Q: A methionine, paired with a second one on a helix, stands out at this site on the polyhydroxyalkanoic acid system protein from Myxococcota.

The target sequence is: MDNGEHFMATIRITESHNLGVDTAKSRVTVFEEMLSKFGVKLNWSGNKASFKGIGVSGSMSVSEQDVTVEIKLGMMARAAGVDGDRLKGSISRRLREAFDAE

The starting minibinder, 92 residues long, is: SDEDQKEFLDFLNEDMVLLLKFYGRAVKNGDEEAAESTLKLVRLNLREVKQLVEKGHVSKEKALASLKFKKKKAKDYPEVVKEIEKWEKEVS

The two are predicted to dock like this:
């Protein structure tokens, strides 16, 4: 029988880019918009950022070749209807759009 | 792995701290609906620890340490402490 259970609702996303670190870093500002309802703000240290919001926490790392995002969802976020798989898809799509924009 | 187990339990511990903050505020404000809703989430947080042990994702020893941490954080809320002690028995 398929379990179907999310283990801890930890989301890991990696999206490649060919923009270089500085351009990619500027493009990932859409992440704050996506999670603004949770009060998320990126706290940057170099090309890495951490964030914490209501029922959400994680990190982001920008390199020359990709951006990696790690997000953990707590019980308050899940009660508000946040689904880890759906959120992962939404974030991946928005990052891809941000990296492919002219 | 031991680091995966620690990561999961640390997250649940931090989640419990947040839940207890909201629960305490709701109780202080006399917001019974918010207090009951938040208490349900506290119970779900605790149930997830038990599920992790049952599925073999977390050792009993690490789960009990996490429950002990949560009990310290919940010391001002006897109804939460009772829930945690119940789960301690079921995990062990």
């Amino acid at each position: 029988m398929d379990n179907g259970e999310h283990f801890m609702a930890t989301i890991r996303i990696t999206e490649s880019h060919n923009l270089g670190v500085d351009t990619a870093k500027s493009r990932v500002t859409v992440f704050e918009e996506m999670l603004s309802k949770f009060g998320v703000k990126l706290n940057w240290s170099g090309n890495k950022a951490s964030f914490k919001g209501i029922g959400v926490s994680g990190s982001m790392s920008v390199s020359e070749q990709d951006v990696t995002v790690e997000i953990k969802l707590g019980m308050m976020a899940r009660a508000a209807g946040v689904d880890g798989d759906r959120l992962k898809g939404s974030i991946s799509r928005r990052l891809r759009e941000a990296f492919d924009a002219e | 792995s031991d680091e995966d187990q620690k990561e999961f339990l640390d997250f649940l511990n931090e989640d419990m701290v947040l839940l207890l903050k909201f629960y305490g505020r709701a109780v202080k404000n006399g917001d019974e609906e918010a207090a009951e809703s938040t208490l349900k989430l506290v119970r779900l947080n605790l149930r997830e620890v038990k599920q992790l042990v049952e599925k073999g994702h977390v050792s009993k020893e690490k789960a009990l340490a996490s429950l002990k941490f949560k009990k310290k954080k919940a010391k001002d809320y006897p109804e939460v402490v009772k829930e945690i002690e119940k789960w301690e028995k079921e995990v062990s």

How are substitutions in the binder judged?

A: Structures and binding effects alike come from computation rather than measurement. Each variant is compared with the reference, meaning the best design so far.

Q: What do F8L, F22Y and N45L do together?

A: On binder helix 1, F8 touches target F7 and M8, and F22 touches target M76. On helix 2, N45 meets target M75. Predicted binding is improved, and this variant becomes the reference. The pose shifts: L8 keeps the same partners, Y22 moves to target I54, and L45 to target M76. No single substitution can take the credit.

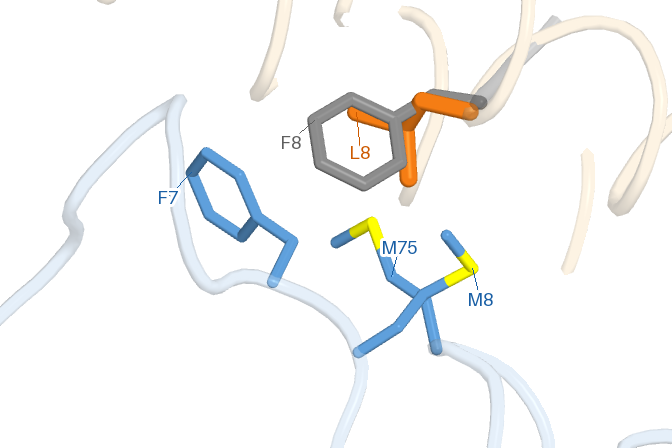
F8L near target F7, M8 and M75, with the old binder laid onto the new pose, the old side chain gray, the new orange and target residues blue. In every panel, a dashed line is a polar contact in that particular model; only those that persist from model to model count as bonds in the text.

Q: What about L8W with L18F?

A: L8 rests against target F7 and M8, and L18, further along helix 1, against target G53 and I54. The modelled interaction gets much weaker, with no reliable pose. Either larger ring may crowd its site.

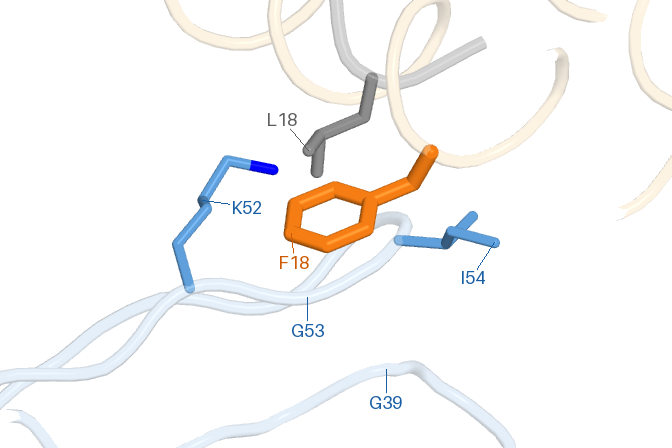
L18F beside target G39, K52, G53 and I54.

Q: And D4E?

A: D4, early in helix 1, has no stable target partner. Predicted binding is reduced. The longer glutamate only grazes target H6, which does not explain the loss.

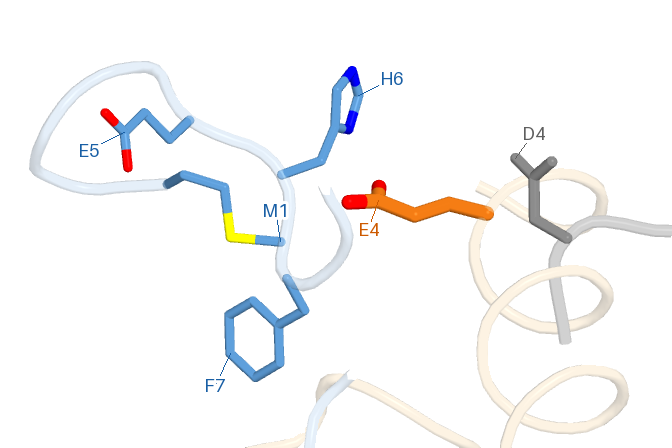
D4E with target M1, E5, H6 and F7.

Q: How do D15I, L41F and K55L fare?

A: D15 on helix 1 forms a salt bridge with target K52 and a hydrogen bond to the target's G55 backbone. Both it and helix 2's L41 touch target M76, while K55 makes no lasting contact. Predicted binding is sharply reduced, and the binder's placement becomes uncertain. Isoleucine cannot make aspartate's polar bonds, a plausible cause, though the other substitutions may contribute.

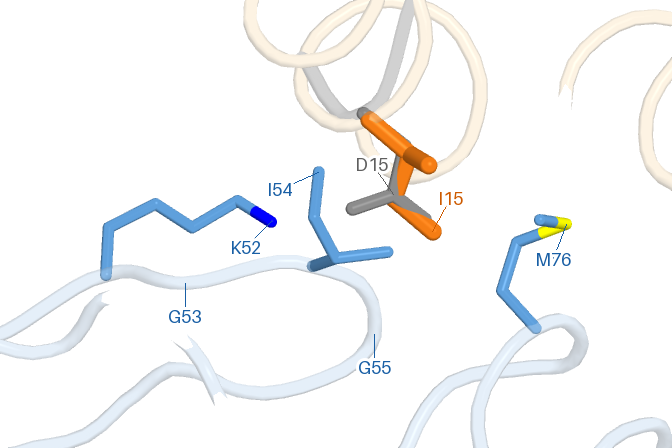
D15I laid onto the earlier pose, near target K52, G55 and M76.

Q: What happens with F11Q, Y22L and E61R?

A: F11 on helix 1 lies across target M8, G55, V56, S57, K72 and G74. Y22 touches target I54, and E61 on helix 3 has no steady partner. Predicted binding is about unchanged, so the reference stays. Q11 meets target G74 and hydrogen-bonds to the target's M75 backbone, L22 keeps its neighbour, and binder E14 gains a salt bridge with target K52. The polar gains may offset lost packing.

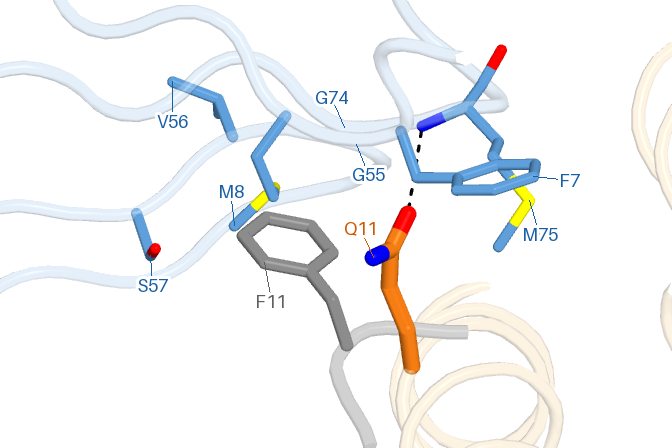
F11Q among target M8, G55, V56, S57, G74 and M75.

Q: And F11E, L45N and H57K?

A: F11 covers that same broad patch, L45 touches target M76, and H57, in a binder loop, touches target N3 and F7. The modelled interaction holds roughly level, and none is kept. E11 hydrogen-bonds to the target's M75 backbone, N45 stays on target M76, and K57 just brushes target F7. Binder E14 again pairs with target K52, suggesting a similar trade.

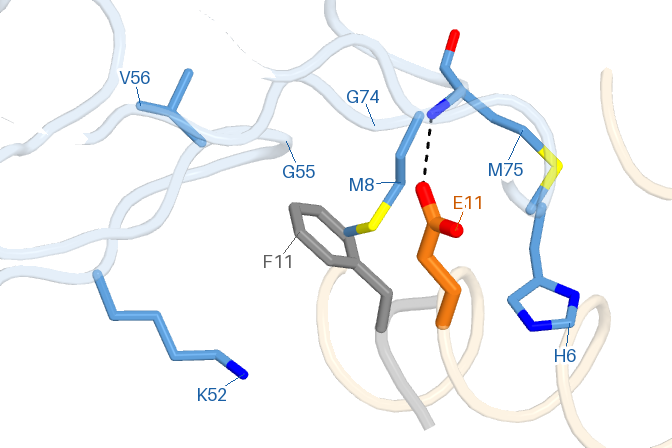
F11E among target M8, K52, G55, G74 and M75.

Q: What does L19R do alone?

A: L19 on helix 1 sits against target I54. The modelled interaction gets far weaker, and no dependable pose emerges. A long, charged side chain probably suits this hydrophobic contact poorly.

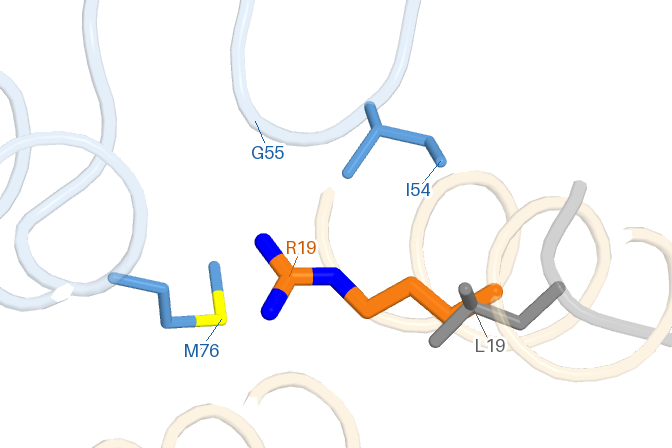
L19R near target I54, G55 and M76.

Q: What about L19F?

A: This replaces the same leucine against target I54. Predicted binding is greatly reduced, again without a trustworthy pose. Since phenylalanine is hydrophobic too, size or shape seems to matter here, as both replacements are larger than leucine.

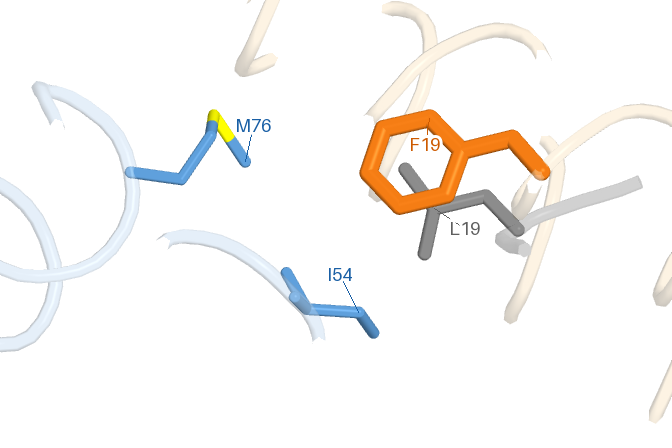
L19F beside target I54 and M76.

Q: How about Y22L, L45I and L52F?

A: Y22 contacts target I54, L45 contacts target M76, and L52 on helix 2 contacts target F7 and M75. The modelled interaction weakens greatly, leaving the pose unresolved. Y22L appears in an earlier neutral combination, so suspicion leans toward the branching of I45 or the bulk of F52, though neither is isolated.

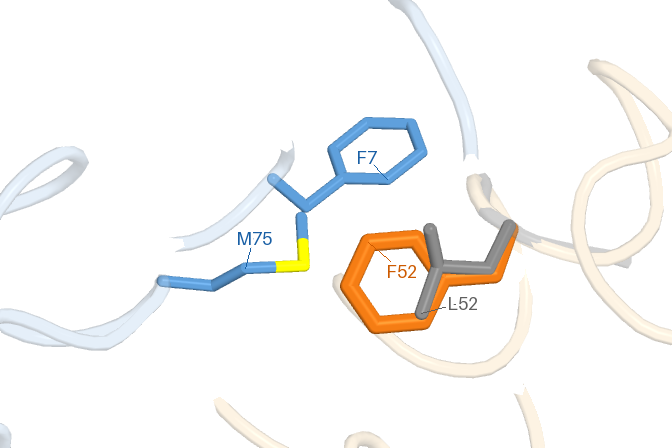
L52F laid onto the earlier pose, near target F7 and M75.

Q: What does E48L do?

A: E48 on helix 2 lies against target M75 and A79. The modelled interaction gets stronger, and E48L joins the reference. Leucine keeps both contacts and adds target M76. It probably suits this nonpolar patch because it avoids the cost of partly burying a charge.

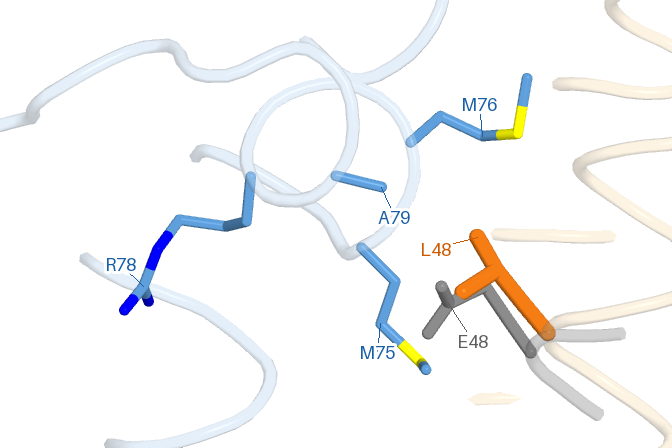
E48L with target M75, M76, R78 and A79.

Q: And D15L with L19K?

A: D15 bonds to target K52 and G55 and touches target I54 and M76, while L19 also meets target I54. Predicted binding is heavily reduced, with no credible pose. Losing polar bonds and placing a charge against a hydrophobic residue could each be responsible.

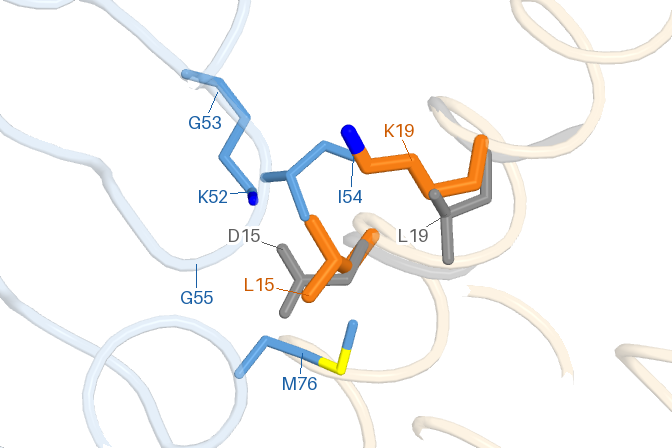
D15L and L19K laid onto the earlier pose, near target K52, I54, G55 and M76.

Q: What about Y22F alone?

A: Y22 leans on target I54. Predicted binding is essentially unchanged, and the reference keeps tyrosine. Phenylalanine makes the same contact, so the hydroxyl appears to add little.

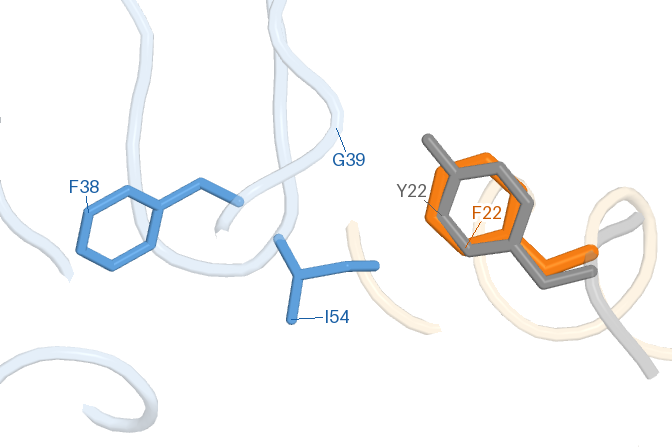
Y22F beside target F38, G39 and I54.

Q: How do L18K, H57G and S92A compare?

A: L18 touches target K52, G53 and I54, and H57 touches target D2 and F7. S92, at the binder's end, has no regular contact. The modelled interaction gets much weaker. K18 keeps the same neighbours, G57 loses its hold, and binder D15 parts from target I54. Repulsion between K18 and target K52, or the missing histidine packing, may account for it.

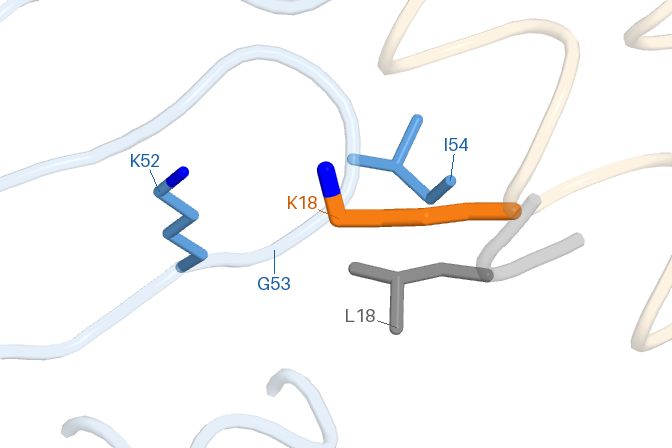
L18K beside target K52, G53 and I54.

Q: What does D15F do?

A: D15 has its salt bridge to target K52 and its hydrogen bond to target G55, alongside target I54 and M76. Predicted binding is severely reduced, and the pose is uncertain. This isolates position 15 and suggests that it needs a small polar group, consistent with the variants carrying isoleucine or leucine there.

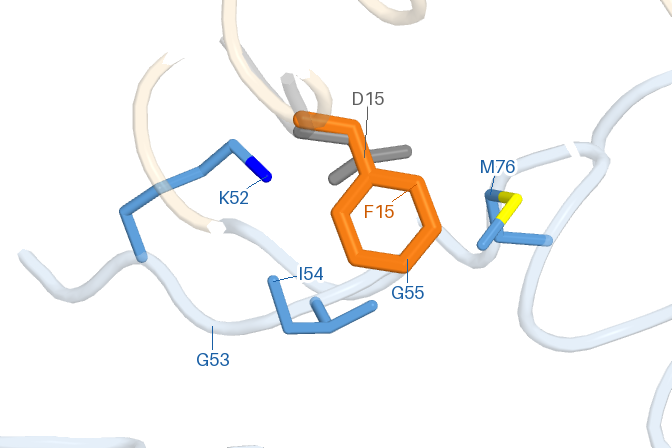
D15F laid onto the earlier pose, near target K52, I54, G55 and M76.

Q: And L45Y?

A: L45 rests on target M76. The modelled interaction becomes far weaker. Tyrosine still touches that methionine, and binder L19 now reaches it too, so the contacts do not explain the drop. The ring may simply be too bulky.

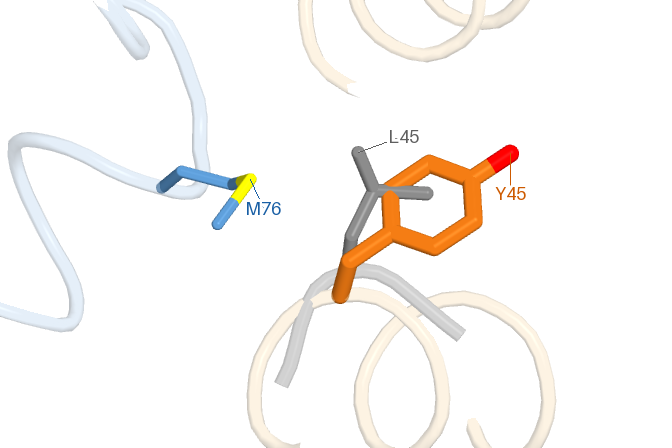
L45Y beside target M76.

Q: What happens with Y22F and L45N together?

A: Y22 touches target I54, and L45 touches target M76. Predicted binding is improved, and both are kept. F22 adds target G39, while N45 stays on target M76. Binder L8 gains target M75 and L19 gains target M76, though L18 loses target K52 and L48 loses target A79. Since Y22F alone is neutral, L45N probably drives the gain, at least alongside F22, perhaps by letting nearby side chains settle around the methionines.

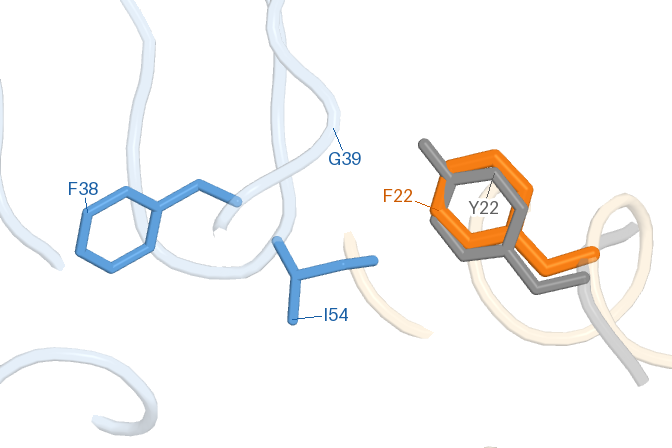
Y22F with target F38, G39 and I54.

Q: Which design ranks highest overall?

A: That last variant does, with predicted binding greatly improved over the start. Positions 22 and 45 are back to their starting residues, leaving F8L and E48L as the net substitutions.

Its sequence is: SDEDQKELLDFLNEDMVLLLKFYGRAVKNGDEEAAESTLKLVRLNLRLVKQLVEKGHVSKEKALASLKFKKKKAKDYPEVVKEIEKWEKEVS

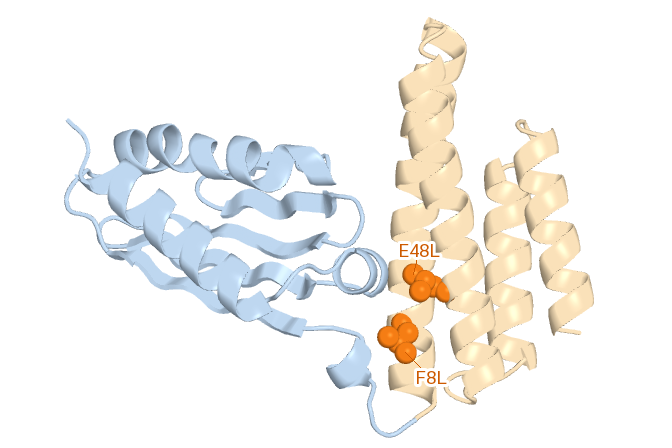
The whole final complex, with the target pale blue, the binder pale orange and side chains that differ from the start as orange spheres.

Q: What does this target want from a binder?

A: The predictions favor moderately sized hydrophobic side chains around target M75 and M76, supplied by binder L8, L12, L19, L41, L44, L48 and L52, with a compact asparagine at 45. Along the target's G53 to G55 stretch, they favor aspartate at binder position 15 for its backbone hydrogen bond, with L18, L19 and F22 against target I54. Binder L8, L52 and H57 cover target F7.

Binder F11 spans a broad patch, although polar replacements are tolerated in combination, and position 22 accepts either phenylalanine or tyrosine. The predictions argue against hydrophobic replacements at 15, charge or extra bulk at 19, a large ring at 45, and glutamate at 48, where leucine better matches the target's methionines.